The nanobody covers a patch of the MCM-like protein MJ0961 from Methanocaldococcus jannaschii that is built mainly from strands, with helix and loop residues alongside. The strands present backbone groups for hydrogen bonding, and their side chains mix hydrophobic surface with charges of both signs.

Target sequence: RNEELIETLNELGRKKNIIDILSNYLISQIKGYELVKKAIFLQQIKGAFKFLPDGTPLRRDSHILLITDPGIGKSTMLRRIARLFPQNAYASVTTATGGGLTAIVTREATEIGDGWVVKPGVFVRANEGTACIDELTVDKNVMKYILEAMESQTIHVNKGGINVKLPARCAVLAACNPKRGRFDRNLTVIEQIDIPAPLLSRFDLIFPLMDKPNRKSDEEIAEHILNTHIETATKDYKILGAIDIDGITVDEKLLKYYIIYARSCAYIEENQDLYLGEFDETKLIMPYLTDKAKKMIKKYYLEMRKLGEGDNPIPITARQLEAIIRIAEMHAKARLSDKVEDVDAEVAISIIDDCLKQVAYD

Starting nanobody sequence: EVQLVESGGGVVQPGGSLRLSCAASGFTFSSYTLYWYRQAAGIERELIASIDTGGDTNYVDSVKGRFTISRDNSENTMYLQMNSLRAEDTGLYYCATDYYDFLTGSEYDYWGQGTLVTVSS

Modelled complex:
């Protein structure tokens, strides 16, 4: 049965447009926004496992911020991703505390006395998954907890003789509205972001989603919403129907298997034996950056650095370089490749470039 | 400065009810777990109820079903509704909170002065 599934997954991976198809299937409740859907789909695949010489893992997760007009469907996207896997989690910052995001340490009474109880917050619950953070605000008390969780990917608890490190190795998919609740077309996007620079810099991808009046698009969105309500009322409460790709029926279950298969790099033959024995993630074979892809990424980075030397408002840093590499790795894995090639680099660059241009342009 | 001030104690007959209040100031109330302890004569303080920042509650078995802890973050006040009171519930009732700074590892305990509850016929 596993061999039949693996053959099906491998066949899907050979389809040239599989990433576009699966990303739209993943977030089928929202029309449009194909680049955003692709980025979110790739986020679920995760970058390559890489380690420092001392065995410390390098960050493989990309963090995405959505800044949207009302009614675009940001909460729908976040909730959809939160339900995708058991290790994904959802929280709204307007109702959460710093402890609710990270960890709460309380005493609880029992018949044999009281004891300290550690209750994991959303970043800890989302370990190895995605933390979907809605209504991101600028509350300084909450911001410092978010920064710590995203930066170190650990939550350190030292209370009452308890000294533990809780893993919080998660991707962040966050959403908020502009400063004034809706984008003002007379202002640049960067002027309308009410998130302090330290927190904003932790996001690899920042997507402004504006509600542009478009009669055809509005009708398509309305029809899609109405059809979703009809289907959920009359069906077994499935989020998605099934689609057919060249004779292969793709449903929610197969989508999940594909993402796990790509994420784990189990499609790479050398890794299959590792899963049968004593597993050591430091020995997994990951897609490697080809010379062609490396040159393309380096060329883009250097060109964007040159633009930042003048009065250009689009500075690019080493963080963006690392983000491009991670996204290229995600794309290579998503098409079940053992190599990060120029096609992967091209997509990663196009995503980053689109984000930078949208944030910086009038 | 941190202050926790209990009120609502008094004398009540077995089977009766009391509602204790704990008014808090000097800290961000909504960010901390709150506790009720009680101390009977000659006995060490006993944790009887807790309520965390998310509203999750915990009770010692001897008060389950009879006592209800609650909090009103808009009024910076915690409550203990005590029903079906028994003679063994007699004691000094304390509200408490503990502070833990996740980033620095600093911790502090804060206590009220207590309010006396006497259950007698």
């Amino acid at each position: 049965r596993n061999e039949e599934l693996i053959e099906t997954l491998n066949e899907l991976g050979r389809k040239k447009n599989i990433i576009d198809i699966l990303s739209n299937y993943l977030i089928s409740q929202i029309k449009g926004y194909e680049l955003v859907k692709k980025a979110i789909f790739l986020q679920q695949i995760k970058g390559a496992f890489k380690f420092l010489p001392d065995g410390t893992p390098l960050r493989r997760d990309s963090h995405i911020l959505l800044i949207t007009d009302p009614g675009i469907g940001k909460s729908t996207m976040l909730r959809r991703i939160a339900r995708l896997f058991p290790q994904n989690a959802y929280a709204s910052v307007t109702t959460a505390t710093g402890g609710g995001l990270t960890a709460i340490v309380t005493r609880e009474a029992t018949e044999i006395g009281d004891g300290w109880v550690v209750k994991p917050g959303v970043f800890v619950r989302a370990n190895e998954g995605t933390a979907c953070i809605d209504e991101l605000t600028v509350d300084k008390n909450v911001m410092k907890y978010i920064l710590e969780a995203m930066e170190s990917q650990t939550i350190h608890v030292n209370k009452g003789g308890i000294n533990v490190k809780l893993p919080a190795r998660c991707a962040v998919l966050a959403a908020c509205n502009p400063k004034r609740g809706r984008f003002d077309r007379n202002l640049t996007v960067i002027e309308q972001i009410d998130i302090p620079a330290p927190l904003l810099s932790r996001f690899d991808l920042i997507f402004p989603l504006m509600d542009k009046p478009n009669r055809k698009s509005d009708e398509e969105i309305a029809e899609h919403i109405l059809n979703t309500h009809i289907e959920t009322a009359t069906k077994d409460y499935k989020i998605l129907g099934a689609i057919d790709i060249d004779g292969i029926t793709v449903d929610e279950k197969l989508l999940k298997y594909y993402i796990i298969y790509a994420r784990s790099c189990a499609y790479i033959e050398e890794n299959q034996d590792l899963y049968l024995g004593e597993f050591d993630e430091t020995k997994l074979i990951m897609p490697y950056l080809t010379d062609k892809a490396k040159k393309m990424i380096k060329k883009y980075y250097l060109e964007m650095r040159k633009l930042g030397e003048g009065d250009n408002p689009i500075p690019i840093t080493a963080r963006q370089l690392e983000a491009i590499i991670r996204i290229a790795e995600m794309h290579a894995k998503a098409r079940l490749s053992d190599k990060v090639e120029d096609v992967d680099a091209e997509v990663a660059i196009s995503i980053i470039d689109d984000c930078l241009k949208q944030v910086a342009y009038d | 400065e941190v202050q926790l001030v209990e009120s609502g104690g008094g004398v009540v007959q077995p089977g009766g009810s009391l509602r204790l209040s704990c008014a808090a100031s000097g800290f961000t109330f909504s960010s901390y777990t709150l506790y009720w302890y009680r101390q009977a004569a000659g006995i060490e303080r006993e944790l009887i109820a807790s309520i965390d920042t998310g509203g999750d509650t915990n009770y010692v078995d001897s008060v389950k079903g009879r006592f209800t802890i609650s909090r009103d973050n808009s009024e910076n006040t915690m409550y203990l509704q005590m029903n079906s009171l028994r003679a063994e519930d007699t004691g000094l009732y304390y509200c408490a909170t503990d502070y833990y700074d996740f980033l620095t590892g600093s911790e502090y305990d804060y206590w009220g002065q207590g309010t006396l509850v006497t259950v007698s016929s």

Every structure here, like every gain, loss or lack of change, is computed rather than measured. Residues are numbered sequentially along each chain, not by an antibody scheme. Each variant is made from the working design, the best one so far, and compared with it.

## Variant 1: D98E

The CDR3 mutation D98E is predicted to be deleterious. In the starting nanobody, Asp98 rests against target Trp116 and forms a salt bridge with target Lys159. Glutamate keeps the charge and adds only one methylene group, yet the model can no longer place the nanobody reliably. This suggests that the reach of the acid matters as well as its charge. The starting sequence remains the working design.

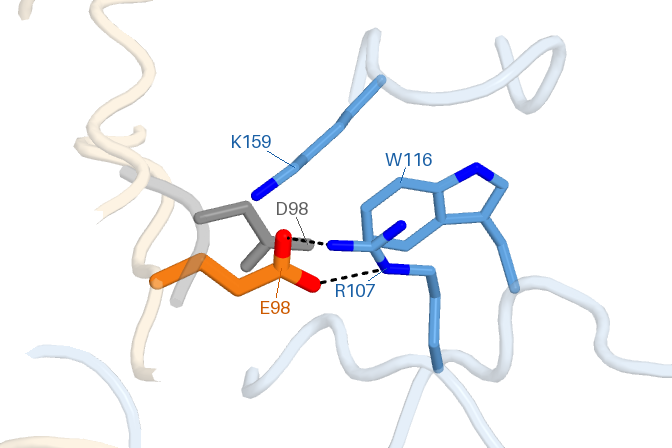
D98E near target Arg107, Trp116 and Lys159, with the old side chain in gray, the new one in orange and target residues in blue. Throughout, dashed lines are the polar contacts of just the one model drawn; the discussion ignores those that don't recur across predictions.

## Variant 2: T53I

With T53I in CDR2, computed binding stays about the same. The nanobody's Thr53 only grazes target Thr97 and Ile104, whereas the larger, nonpolar isoleucine settles against both. Binder Ser50 also gains a hydrogen bond to the backbone of target Arg107. The added contacts bring no clear advantage, and the mutation is set aside.

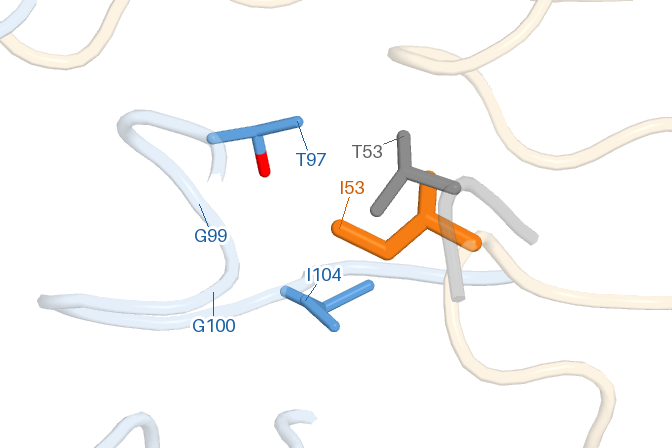
T53I beside target Thr97, Gly99, Gly100 and Ile104.

## Variant 3: T33E/D56S

T33E/D56S makes the nanobody far less likely to bind, by the model. Beforehand, Thr33 in CDR1 sits against target Thr106, and Asp56 in CDR2 lightly brushes target Lys119. Afterward, no dependable binding arrangement emerges. A long, charged glutamate may fit poorly where a small residue meets the target strand, but the loss of the acid at binder position 56 could also contribute. Neither mutation is kept.

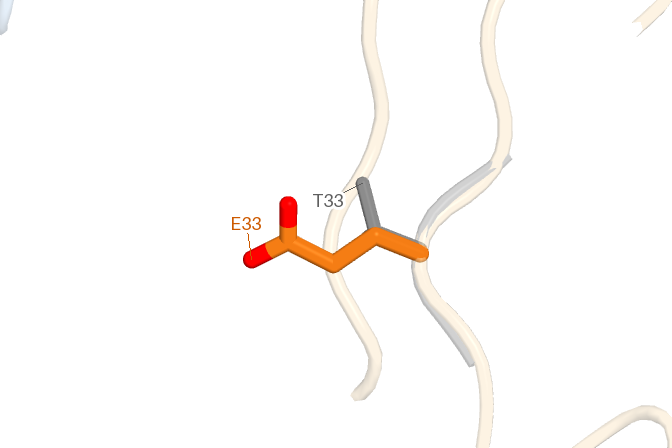
T33E, with the old binder laid onto the new pose and no target residue near enough to draw.

## Variant 4: T33S

On its own, T33S is expected to enhance affinity. Serine keeps the contact with target Thr106, and two hydrogen bonds appear elsewhere: binder Tyr37 to target Asp114, and binder Ser50 to the backbone of target Arg107. Dropping threonine's methyl group while retaining the hydroxyl may let this face of the nanobody seat a little differently. This variant becomes the working design.

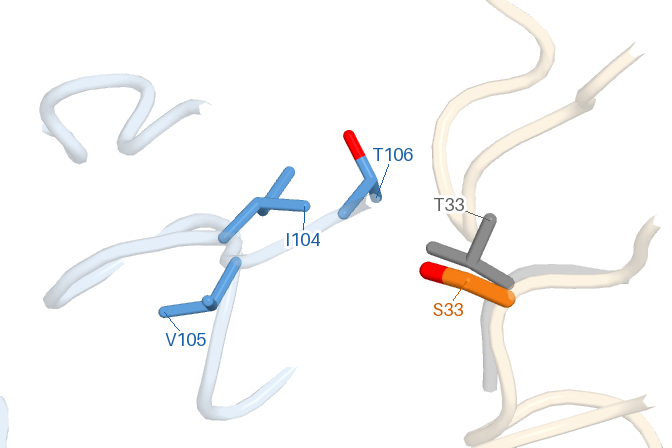
T33S next to target Ile104, Val105 and Thr106.

## Variant 5: S31D/S33T/Y100W

The combination S31D/S33T/Y100W is predicted to be neutral. In CDR3, Tyr100 lies across target Val105, Val157, Asn158 and Lys159 and hydrogen-bonds to the Asn158 backbone. Tryptophan covers much the same surface, trading Asn158 and its hydrogen bond for contact with target His156, so another aromatic ring seems tolerable here.

The new Asp31 just reaches target Thr97, and the restored Thr33 still meets target Thr106, while the hydrogen bonds from binder Tyr37 and Ser50 disappear. The working design is unchanged.

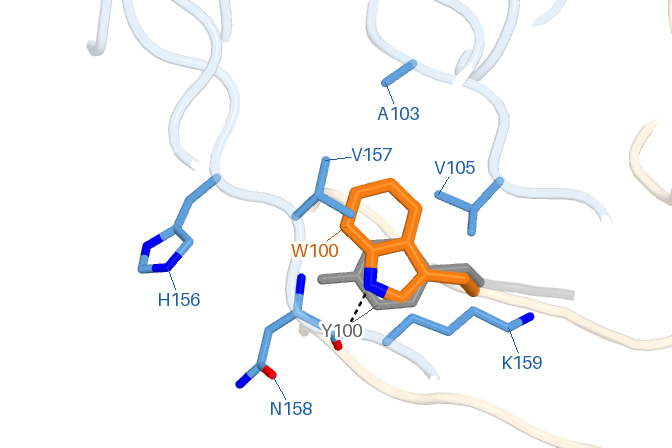
Y100W among target Val105, His156, Val157, Asn158 and Lys159.

## Variant 6: S31D/S33A

S31D/S33A comes out behind in the prediction. Alanine touches target Thr106 just as serine does, and Asp31 adds only a glancing contact with target Thr97, so the contacts do not explain the decline. The missing hydroxyl at binder position 33 is a possible cause, though this pair does not isolate it. The working design keeps both serines.

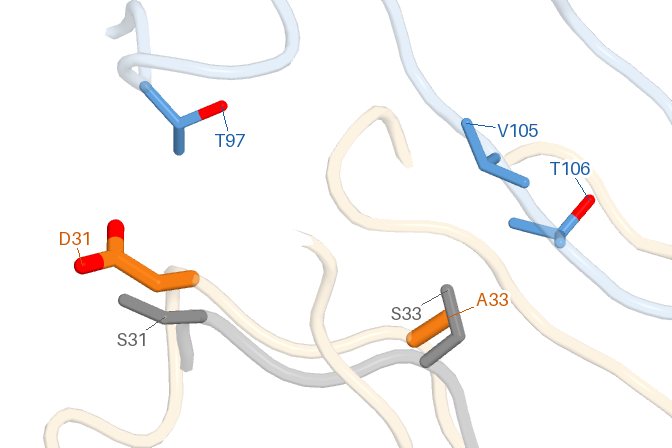
S33A and S31D with target Thr97, Val105 and Thr106.

## Variant 7: D52W/D56W/D98F/Y100I

Computed binding goes down sharply with D52W/D56W/D98F/Y100I. In the working design, Asp52 lies against target Ile104 and Thr106 and forms a salt bridge with target Lys119, which binder Asp56 also skims. Binder Asp98 pairs with target Lys159, and binder Tyr100 supplies its broad ring contact and backbone hydrogen bond.

With all four replaced, the model finds no convincing complex. Bulky hydrophobic residues cannot balance the two lysines and may crowd the interface, although no single mutation can be blamed. The variant is discarded.

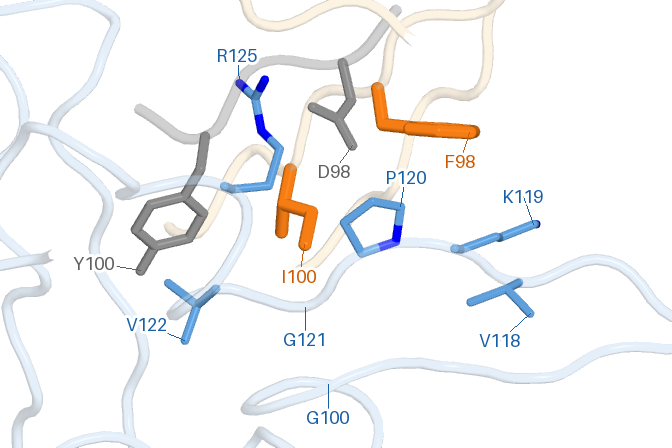
Y100I and D98F, with the old binder laid onto the new pose, near target Val118, Lys119, Pro120, Val122 and Arg125.

## Variant 8: S31D/S33T/T53I/S106T

S31D/S33T/T53I/S106T is predicted to be beneficial. Ile53 turns faint contacts with target Thr97 and Ile104 into close packing. Thr33 stays against target Thr106, though the hydrogen bond from binder Tyr37 to target Asp114 is lost. The nanobody's own Asp31 and Thr106 make no lasting contact.

The hydrophobic packing is a tempting explanation, but T53I alone is neutral in variant 2, so the gain can only be assigned to the combination. All four mutations pass into the working design.

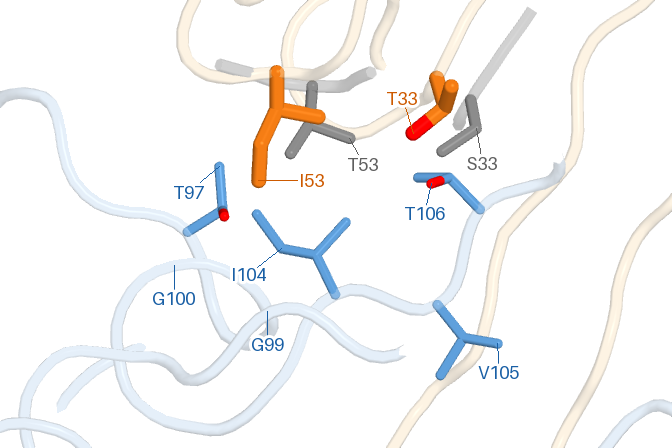
T53I and S33T facing target Thr97, Ile104, Val105 and Thr106.

## Variant 9: F102W/T106R

The CDR3 pair F102W/T106R comes out slightly ahead in the prediction. Binder Phe102 contacts target Thr102, Glu148, Ile155 and His156. Tryptophan keeps the first three, exchanges His156 for target Tyr145, and adds a hydrogen bond to target Thr102. Its ring carries an NH donor that phenylalanine lacks, which may suit this partly polar site.

Nearby, binder Tyr99 gains a hydrogen bond to target Tyr145 and loses a backbone hydrogen bond to target Lys159. Arg106, like the threonine it replaces, has no stable partner on the target, making tryptophan the likelier but unproven contributor. Both mutations are carried forward.

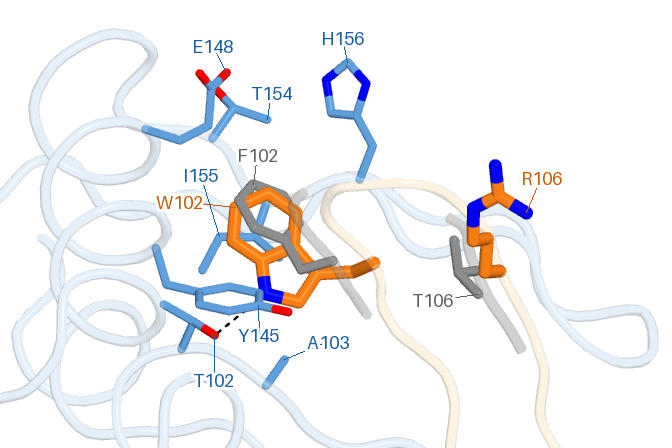
F102W and T106R with target Thr102, Tyr145, Glu148, Ile155 and His156.

## Variant 10: N58V/D101M/W102L

N58V/D101M/W102L is expected to reduce affinity greatly. Each replaced residue both packs and makes a hydrogen bond: Asn58 bonds to the backbone of target Ala109, Asp101 to target Tyr145, and Trp102 to target Thr102. The nonpolar replacements are ill suited to such bonds, and the nanobody's placement becomes uncertain. Losing polar anchors in both CDR2 and CDR3 is a plausible cause, but their shares cannot be separated. The working design stands.

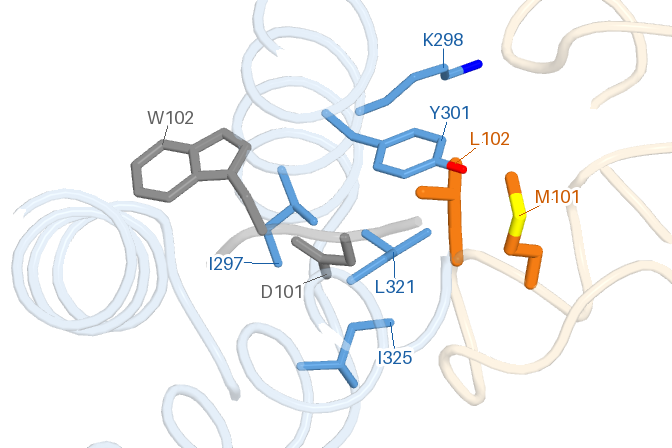
W102L and D101M, with the old binder laid onto the new pose, beside target Ile297, Lys298, Tyr301, Leu321 and Ile325.

## Variant 11: I53T/L103Y

By the model, the I53T/L103Y variant is less likely to bind. Returning to threonine loosens the contact with target Thr97 and Ile104. In CDR3, Leu103 fits against the target's helical residues Lys144, Tyr145 and Glu148, whereas the larger, flatter tyrosine meets only the last two. Packing thins at both sites, and either loss could account for the result. Ile53 and Leu103 are retained.

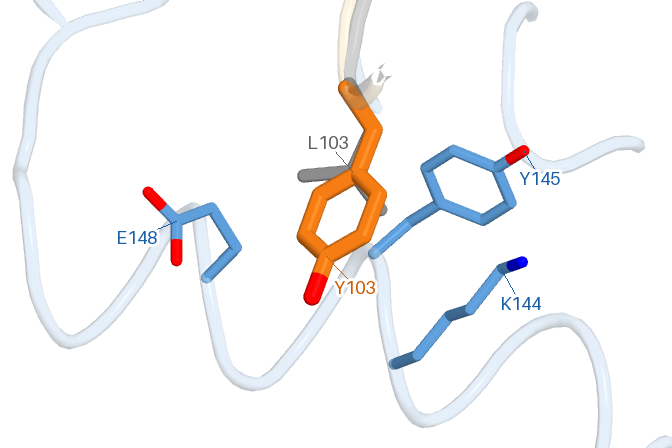
L103Y alongside target Lys144, Tyr145 and Glu148.

## Variant 12: D31E/R106S

D31E/R106S leaves computed binding essentially level. The longer Glu31 rests on target Thr97, which aspartate hardly reaches, while binder position 106 still has no steady partner. Binder Tyr37 regains its hydrogen bond to target Asp114, and binder Asp98 forms a salt bridge with target Arg107. As in variant 2, extra contacts need not improve the prediction. The mutations are not adopted.

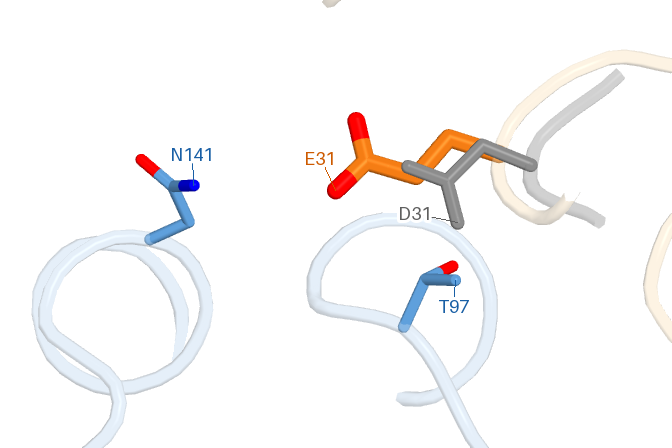
D31E near target Thr97 and Asn141.

## Variant 13: S30R/Y99H

No appreciable change in affinity is expected from S30R/Y99H. Ser30 brushes target Thr97, and arginine extends that light touch to target Thr94, Thr95, Ala96 and Asp139 without settling on any. His99 gives up tyrosine's hydrogen bond to target Tyr145, which suggests the bond is dispensable unless other changes compensate. Binder Asp52 gains packing with target Lys119, while binder Tyr100 loses it with target Asn158. The working design stays as it is.

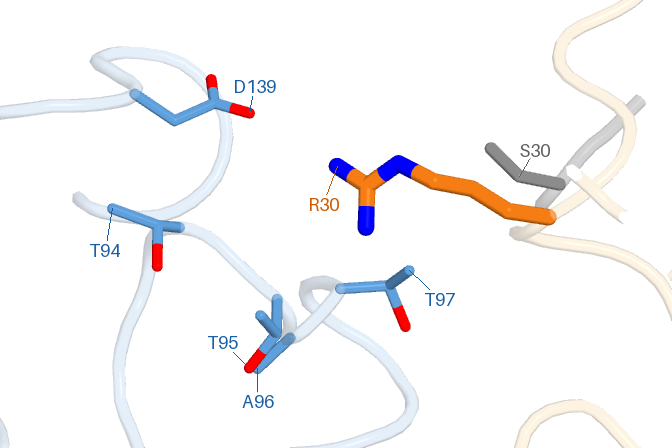
S30R by target Thr94, Thr95, Ala96, Thr97 and Asp139.

## Variant 14: S30R/G54Y/R106T

S30R/G54Y/R106T comes out about even in the prediction. Where Gly54 has no steady contact, tyrosine lies against target Gly100 and Ile104. Arg30 again only skims target Thr94 through Thr97, and binder position 106 remains unengaged.

Elsewhere, binder Tyr37, Asp52 and Asp98 gain interactions with target Asp114, Lys119 and Arg107, respectively, while binder Tyr100 slips off target Val157. There appears to be room for a ring at position 54, but no evident reward in this combination, which is not kept.

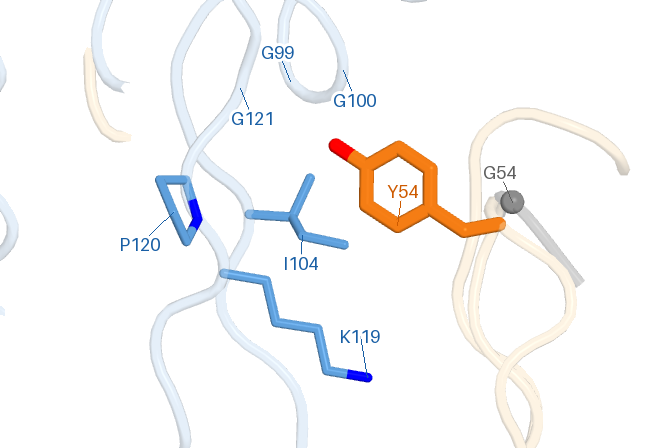
G54Y with target Gly99, Gly100, Ile104 and Lys119.

## The final design

The best design overall is variant 9, which differs from the start by S31D/T53I/F102W/S106R. It comes out far ahead of the starting nanobody in the prediction, and its interface is modelled with moderate confidence.

Final nanobody sequence: EVQLVESGGGVVQPGGSLRLSCAASGFTFSDYTLYWYRQAAGIERELIASIDIGGDTNYVDSVKGRFTISRDNSENTMYLQMNSLRAEDTGLYYCATDYYDWLTGREYDYWGQGTLVTVSS

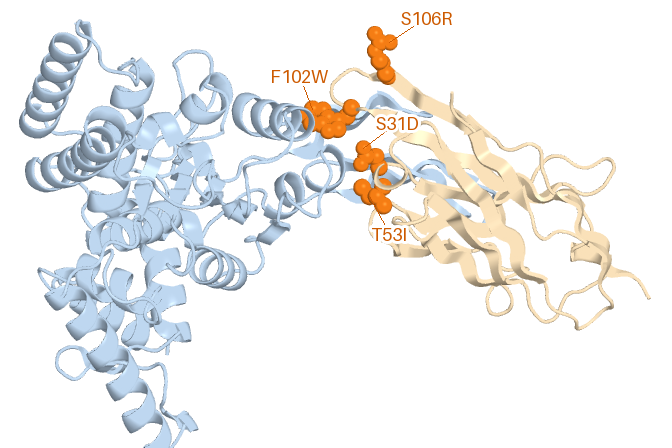
The whole final complex, with the target in pale blue, the binder in pale orange and the side chains that differ from the start as orange spheres.

## What this target wants from a binder

In CDR3, the predictions favor aromatic packing supported by polar contacts. An aromatic residue at position 100 covers target Val105, Val157 and Lys159. Another at 102, with a slight and unisolated preference for tryptophan, meets target Thr102 and Ile155. Binder Asp101 and Leu103 engage the helix around target Tyr145. Position 98 favors the short aspartate against target Trp116, and in the final design binder Glu107 supplies the salt bridge to target Lys159.

Outside CDR3, the favored designs have a small hydroxyl residue, serine or threonine, at 33 and an aspartate at 52 opposite target Lys119. Isoleucine at 53 lies on target Ile104 and belongs to the best combination, though it is neutral alone. Binder Tyr35 and Asn58 hydrogen-bond to the target backbone at Arg107 and Ala109, with framework Leu47 and Val60 packing alongside.

Binder positions 30, 31, 54, 99 and 106 appear more permissive. The predictions argue against lengthening Asp98 and, less directly, against glutamate or alanine at 33 and tyrosine at 103. They also strongly disfavor replacing several salt-bridging or hydrogen-bonding residues at once with hydrophobic ones.